Shaping a minibinder against a probable cyclic pyranopterin monophosphate synthase

The surface covered by this 91-residue minibinder was a largely nonpolar helix face, edged by an arginine, together with the loop leading into that helix. It belonged to the probable cyclic pyranopterin monophosphate synthase of Methanosarcina acetivorans.

Target sequence: MIFVEKSFTHIEADRARMVDISEKNNVLRMARAAGEIVLSAETMEKIRTGTVEKGNVFATARVAAVLAVKKTPETIPMCHQIPITGIDVDLEIGKDSVSAVVEVRTVGKTGVEMEALTGVSVALLTVWDMVKSAEKDETGNYPHTLIRNIRVLEKLKG

Starting binder: GLSEEELEKLEKRREMLDLIALYVYEMFKNGNPKEEDPDDFMIRFGFDEDDKEYYKEKFKKAYKKVKKDYEKNGGKLKLTLKELKEFLKNN

Modelled complex:
């Protein structure tokens, strides 16, 4: 009885090591993350009409997000460099907020949710920086501006 | 062929042209483009000083291309981002 269990256990260990050759499991992976920045009515109108003094808010935020996704290992030290095959950034104007959704795709052994989250975070920080003069009160503080609801929406493994 | 260093430079240049295309395309996509100095774009995104004039000229070419399409089509783009990326690689 005990000898059979030890023999069976040894065989399982050998099988686990054979299955643990992980190089063979590169697969398509996707992650989608979202978040939003709450802004004053004045700032929302400036974004809608393209009158923000610093420039094109969404164009700037989208490029910043793409760059941030690609540079995630430089900002989050436990993330390894991942071969990104696709990045989609969606920025939408709501009533009192701008929402960002970032989708990242790769072929690899690890997920890309940290890349998507980084992209969302930097997109929203960029919106903030682009509009901060309109968001400040007379003391230089930001009484209405906040970033909220940064989260992973979806992860897929093909 | 090309050395490893030369291949890295070409890949980086290709990536930077894609960023220029994306930025200029997004300036016009939502219908109220704010005209912008290429120098401001270059400073904002930290483009390499060694290739500064190259990227400024690419930005100007992209801007003229997209603006012409936008105006020709009544304030909407018919040009796609893919087409703009190809335009910059060939021009």
């Amino acid at each position: 009885m005990i000898f059979v269990e030890k023999s069976f256990t040894h065989i399982e260990a050998d099988r686990a090591r054979m299955v643990d050759i992980s190089e063979k499991n590169n697969v398509l992976r996707m992650a989608r993350a979202a978040g939003e920045i709450v802004l004053s009515a004045e700032t929302m109108e400036k974004i809608r009409t393209g009158t923000v003094e610093k420039g094109n808010v969404f164009a700037t935020a989208r490029v910043a997000a793409v760059l941030a996704v690609k540079k995630t290992p430089e900002t989050i030290p436990m993330c390894h460099q991942i071969p990104i095959t696709g990045i989609d950034v969606d920025l939408e104007i709501g009533k009192d907020s701008v929402s960002a959704v970032v989708e990242v795709r790769t072929v690899g052994k690890t997920g890309v949710e940290m890349e998507a989250l980084t992209g969302v975070s930097v997109a929203l920080l960029t919106v903030w920086d682009m509009v901060k003069s309109a968001e400040k009160d007379e003391t230089g503080n930001y009484p209405h501006t906040l970033i909220r609801n940064i989260r992973v929406l979806e992860k897929l493994k093909g | 062929g090309l050395s490893e260093e030369e291949l890295e430079k070409l890949e980086k240049r290709r990536e930077m042209l894609d960023l220029i295309a994306l930025y200029v395309y997004e300036m016009f996509k939502n219908g109220n483009p704010k005209e912008e100095d290429p120098d401001d774009f270059m400073i904002r995104f930290g483009f390499d000083e060694d290739d500064k004039e190259y990227y400024k000229e690419k930005f100007k070419k992209a801007y003229k291309k997209v603006k012409k399409d936008y105006e020709k089509n009544g304030g909407k783009l018919k040009l796609t981002l893919k087409e703009l990326k190809e335009f910059l690689k060939n021009n």

Every structure here, and every verdict on whether binding rose, fell or held, came from computation rather than measurement.

At the start, the binder's Leu19, Leu22 and Tyr23 in helix 1 and Phe45 in helix 2 lay against the target helix between Ala59 and Leu67. Binder Glu26 formed a salt bridge with target Arg62, while Lys34 and Glu36, in a binder loop, hydrogen-bonded to target Asn56. Each step below introduced substitutions into the best binder so far, called the reference, and was judged against it.

1. It was through E36N and F45W that the binder was first modified, and its predicted affinity fell sharply. Binder Glu36 had bonded to target Asn56, and Phe45 had rested on target Thr60, Val63 and Ala64. Tryptophan may have been too bulky for that patch, but the variant could not be placed reliably, and neither substitution was tested alone. Both were dropped.

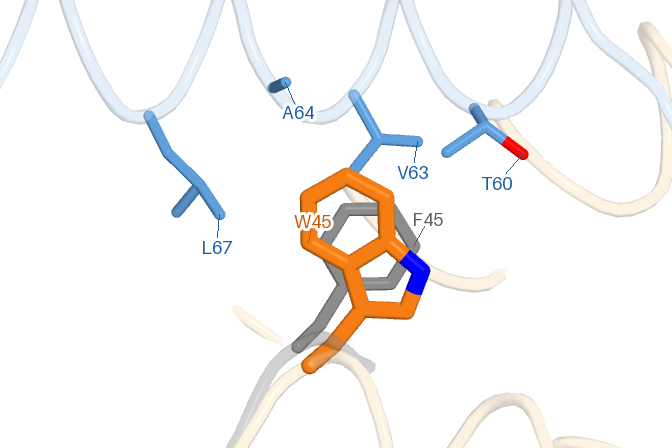
F45W is shown with the old side chain in gray, the new one in orange, and target Thr60, Val63, Ala64 and Leu67 in blue. Here and below, any dashes link polar atoms that lie close in one sampled model; the text goes by what most predictions agree on, which may be fewer bonds.

2. Once L19F was made, the modelled binder gripped the target more loosely than the reference did. Binder Leu19 had met target Leu67, whereas the phenylalanine variant gave no trustworthy complex. Both side chains are hydrophobic, so the likelier problem was the size or shape of the rigid ring. Leucine stayed.

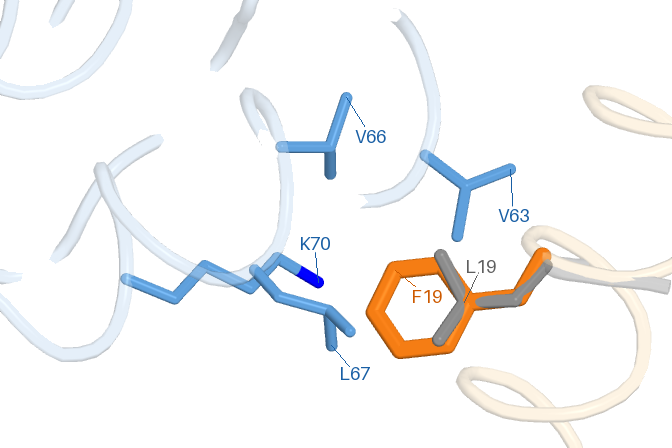
L19F is shown beside target Val63, Val66, Leu67 and Lys70.

3. When the binder was edited by E15A, L22R, E36D and F45D, it was predicted to bind far less strongly. No dependable binding mode emerged, and the set was discarded. Binder Leu22 had lain against target Arg62, Val63 and Val66, so arginine there risked repulsion, while aspartate replacing Phe45 risked burying a charge. Either could have contributed.

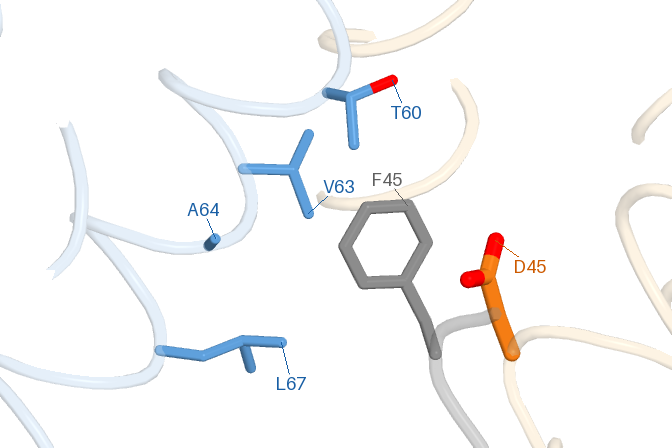
F45D is overlaid on the earlier design's pose, with target Thr60, Val63, Ala64 and Leu67.

4. With E4L, R14E, L19A and V66A, the binder was expected to bind less tightly, so the reference stood. Of these binder positions, only 19 had steadily touched the target, and alanine there merely grazed target Val63 and Leu67. Binder Glu15 picked up contact with that leucine, but Met27 and Asn32 lost their packing. The shortened side chain at 19 was a plausible cause, though not an isolated one.

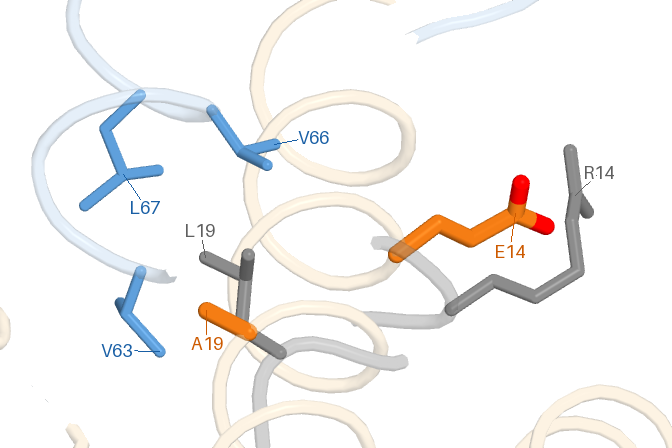
L19A and R14E appear with target Val63, Val66 and Leu67.

5. The binder was next modified through Y23F, N32L, K34E and F47L, and its computed affinity dropped steeply. Binder Tyr23 had covered target Ala59, Thr60 and Val63, Asn32 had met target Thr49, and Lys34 had lain along target Glu53 and Gly55. Glutamate at 34 might have been repelled by target Glu53, but without a credible complex that remained a guess. None was kept.

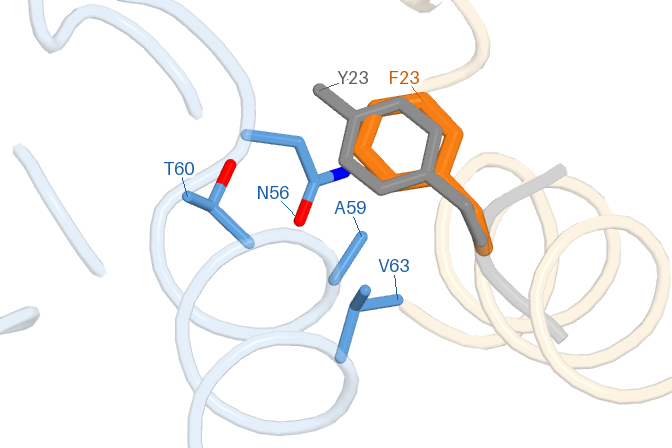
Y23F is drawn among target Asn56, Ala59, Thr60 and Val63.

6. Once N30Q and E35K were made, the binder was predicted to grip more tightly, and it became the reference. In helix 1, Asn30 had only brushed target Phe58. Glutamine, one methylene longer, packed against that residue and hydrogen-bonded to its backbone. Binder Tyr23 gained a bond to target Asn56 as Glu36 lost one, and Asn32 traded packing on target Thr49 for a bond to its backbone. Loop position 35 made no lasting contact, so glutamine's reach seemed the likelier explanation, although the pair was never separated.

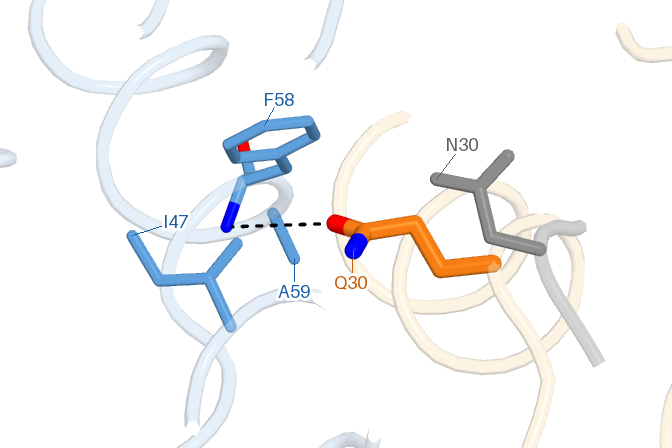
N30Q is shown with target Ile47, Phe58 and Ala59.

7. Edited by L7K, L22I, Y23H and Y54F, the binder was computed to bind much less strongly, and the set was rejected. Binder Ile22 touched target Val66 instead of Val63. His23 bonded to the backbone of target Ala59 but lacked tyrosine's contacts with target Asn56 and Thr60. Positions 7 and 54 stayed off the interface, so the smaller ring or the beta-branched isoleucine may have spoiled the fit of helix 1.

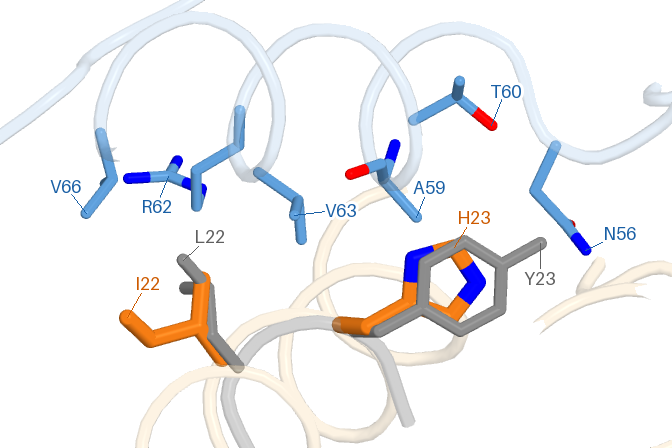
Y23H and L22I appear with target Asn56, Ala59, Thr60, Arg62, Val63 and Val66.

8. With V24I and K34N, the binder was expected to hold less tightly, and neither was retained. Binder Lys34 had stretched across target Thr51, Val52 and Gly55, with a backbone hydrogen bond to Asn56. Asparagine kept none of this, although neighboring binder residues 32 and 35 formed backbone bonds to target Asn56. Since position 24 had no steady target contact, the result suggested that lysine's long side chain helped seat the loop.

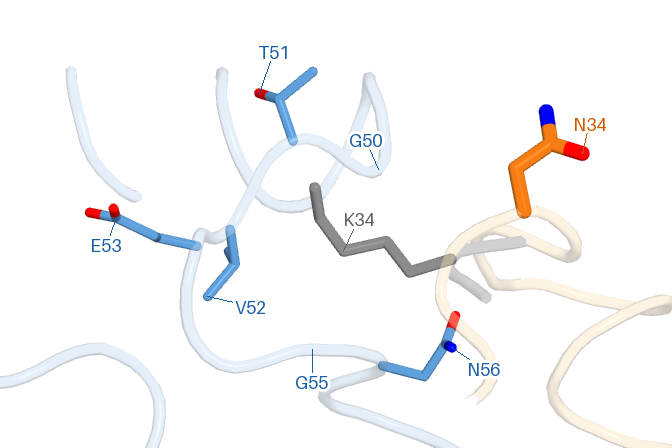
K34N is shown along the target stretch from Gly50 to Asn56.

9. It was through E15R, E26W, K34T and F45I that the binder was changed next, and its predicted affinity plunged. The set removed two salt bridges, binder Glu15 to target Lys70 and binder Glu26 to target Arg62, and shrank the packing side chains at 34 and 45. The variant's placement was too uncertain to apportion blame, and the reference remained.

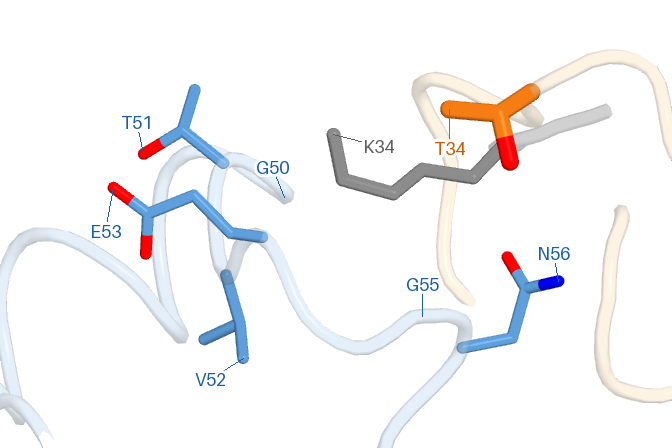
K34T is overlaid on the earlier design's pose, near target Thr51, Val52, Glu53, Gly55 and Asn56.

10. Once L22H was made, the modelled binder gripped more tightly than the reference and replaced it. Binder Leu22 had packed against target Arg62 and Val63. Histidine packed against target Arg62 and Val66 and also hydrogen-bonded to the arginine, so a ring able to accept a hydrogen bond apparently suited this border between charged and nonpolar surface. Binder Lys29 gained a salt bridge to target Asp90, while nearing the like-charged Arg62, and binder Gln30 bonded to the backbone of target Ile47. The binder gave up its Glu15 salt bridge and hydrogen bonds from Tyr23 and Asn32.

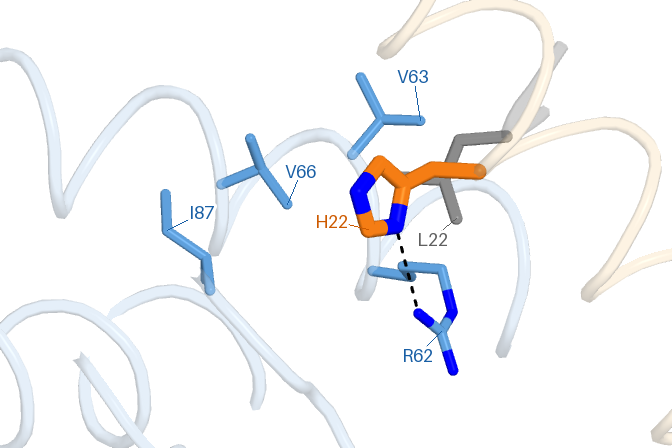
L22H is drawn beside target Arg62, Val63, Val66 and Ile87.

11. When edited by H22Y, Y23F, E26G and R44H, the binder was predicted to bind far less strongly. Binder Tyr22 reached the backbone of target Ile87 but left Arg62, and glycine at 26 erased the salt bridge to that arginine, perhaps loosening helix 1 as well. Binder Phe23 preserved tyrosine's packing, while position 44 lost only a faint contact. Releasing target Arg62 was the most plausible cost, and all four were discarded.

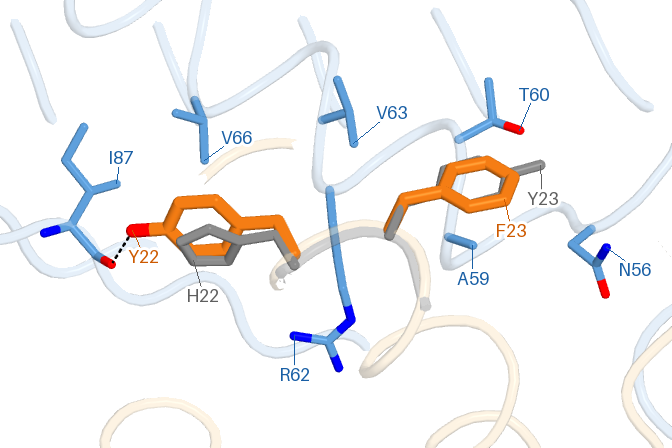
H22Y and Y23F appear with target Ala59, Thr60, Arg62, Val63, Val66 and Ile87.

12. With H22I, V24I, N32Q and D40K, the binder was expected to bind much less tightly, leaving the reference unchanged. Binder Ile22 packed against target Arg62, Val63 and Val66 but could not supply histidine's hydrogen bond. Binder Gln32 bonded to the backbone of target Ile47, while Gln30 lost both its bonds to the target backbone and Lys29 lost its salt bridge. Positions 24 and 40 made no steady contact, so those polar losses probably mattered.

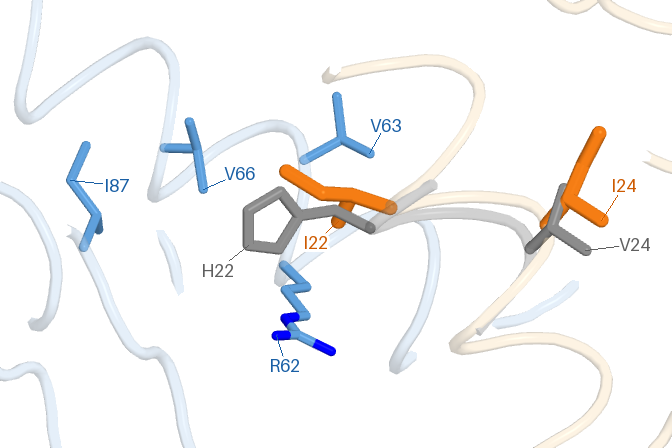
H22I and V24I are shown with target Arg62, Val63, Val66 and Ile87.

13. The binder was then modified through R44M and F59Y, and its computed affinity fell a long way. Binder Arg44, in helix 2, had only skimmed target Thr60, and Phe59, in helix 3, lay off the interface. The variant had no convincing placement, and the earlier contacts did not explain so large a loss. The reference stayed.

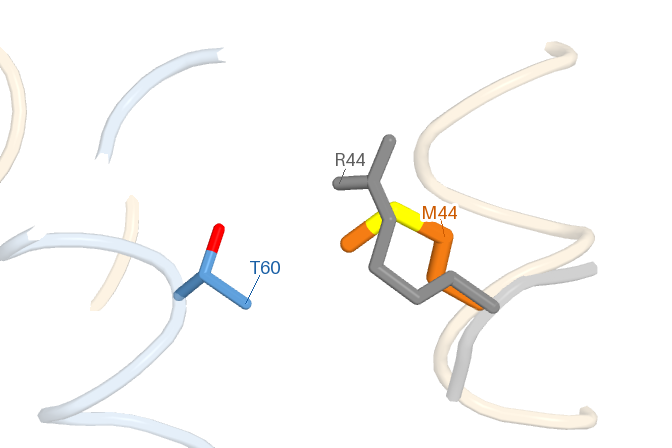
R44M is overlaid on the earlier design's pose, next to target Thr60.

14. Once R14Q, M16K, I43K and F59Y were made, the binder was predicted to grip more tightly, and all four entered the reference. None of these positions, spread over three helices, steadily touched the target before or after. The only new contact joined binder Glu36 to the backbone of target Asn56, so the benefit was presumably indirect. Tolerance of F59Y here cast suspicion on R44M in step 13, though the backgrounds differed.

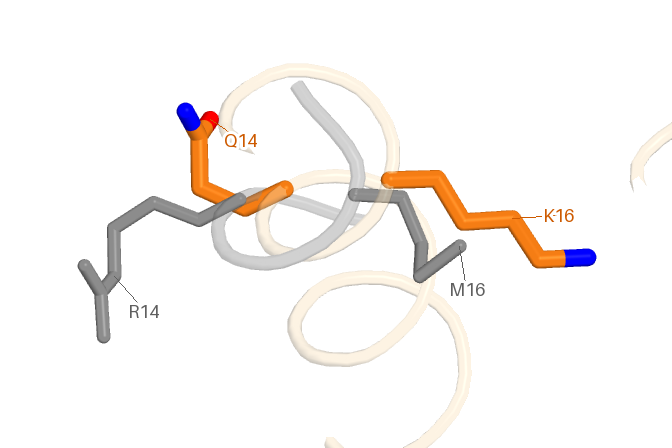
R14Q and M16K are shown, with no target residue near enough to draw.

15. Edited by L19A, H22L, Q30N and E71K, the binder was computed to bind far less strongly, and the set was dropped. Binder Ala19 no longer reached target Val66 and Leu67, Leu22 offered no hydrogen bond to target Arg62, and Asn30 lost the bonds to the backbone of target Ile47 and Phe58. Position 71 stayed clear of the target. Weakening three contact points along helix 1 together probably accounted for the fall.

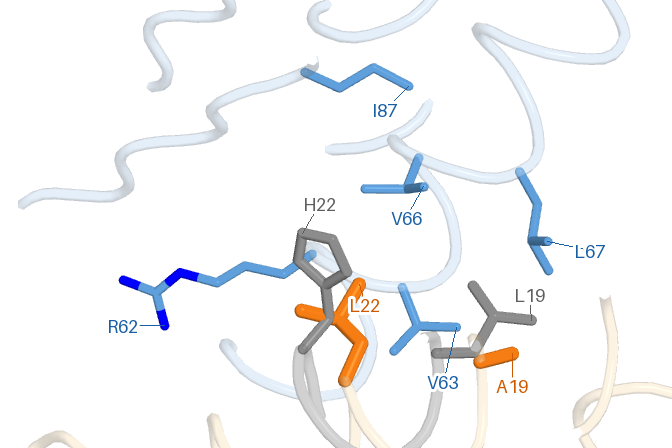
H22L and L19A appear with target Arg62, Val63, Val66, Leu67 and Ile87.

16. With L19I and Y23W, the binder was expected to bind far less tightly, and neither was adopted. Binder Leu19 had fitted against target Val66 and Leu67, and Tyr23 against target Ala59, Thr60 and Val63. Altered branching or the larger indole may have disturbed the close approach of the helices, but no reliable complex was available to show it.

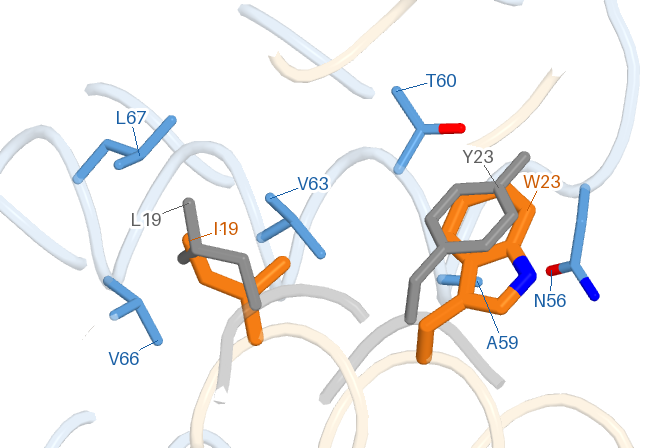
Y23W and L19I are drawn with target Asn56, Ala59, Thr60, Val63, Val66 and Leu67.

The best design overall came from step 14. It carried R14Q, M16K, L22H, N30Q, E35K, I43K and F59Y, had a confidently modelled interface, and was predicted to bind far better than the start.

Final binder: GLSEEELEKLEKRQEKLDLIAHYVYEMFKQGNPKKEDPDDFMKRFGFDEDDKEYYKEKYKKAYKKVKKDYEKNGGKLKLTLKELKEFLKNN

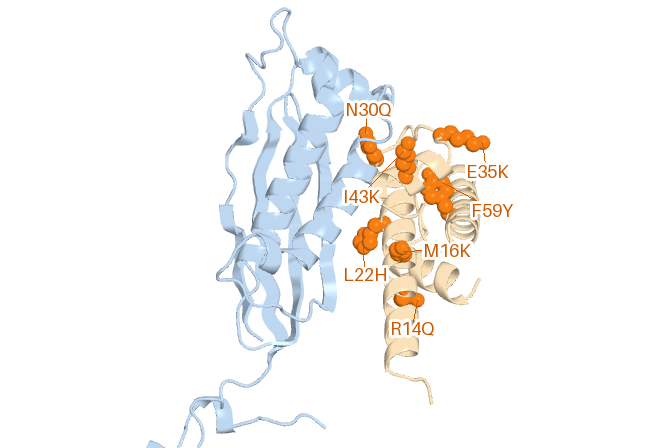
The whole final complex is shown with the target in pale blue, the binder in pale orange, and side chains that differ from the start as orange spheres.

Against this target, the predictions favored a binder with leucine at 19, tyrosine at 23 and phenylalanine at 45, covering the helix face around target Val63. At the rim they favored polar side chains with enough reach: histidine at 22 and glutamate at 26 for target Arg62, lysine at 29 for target Asp90, and glutamine at 30 for the backbone of target Ile47 and Phe58. In the preferred model, binder Asn32, Lys34, Glu36 and Arg44 hydrogen-bonded to the target loop and its flanks.

Only positions 19 and 22 were varied alone, so the other preferences were less certain. On that evidence, the predictions favored avoiding resized or charged side chains on the nonpolar patch, shorter ones at 30 and 34, and substitutions that left target Arg62 without its polar partners.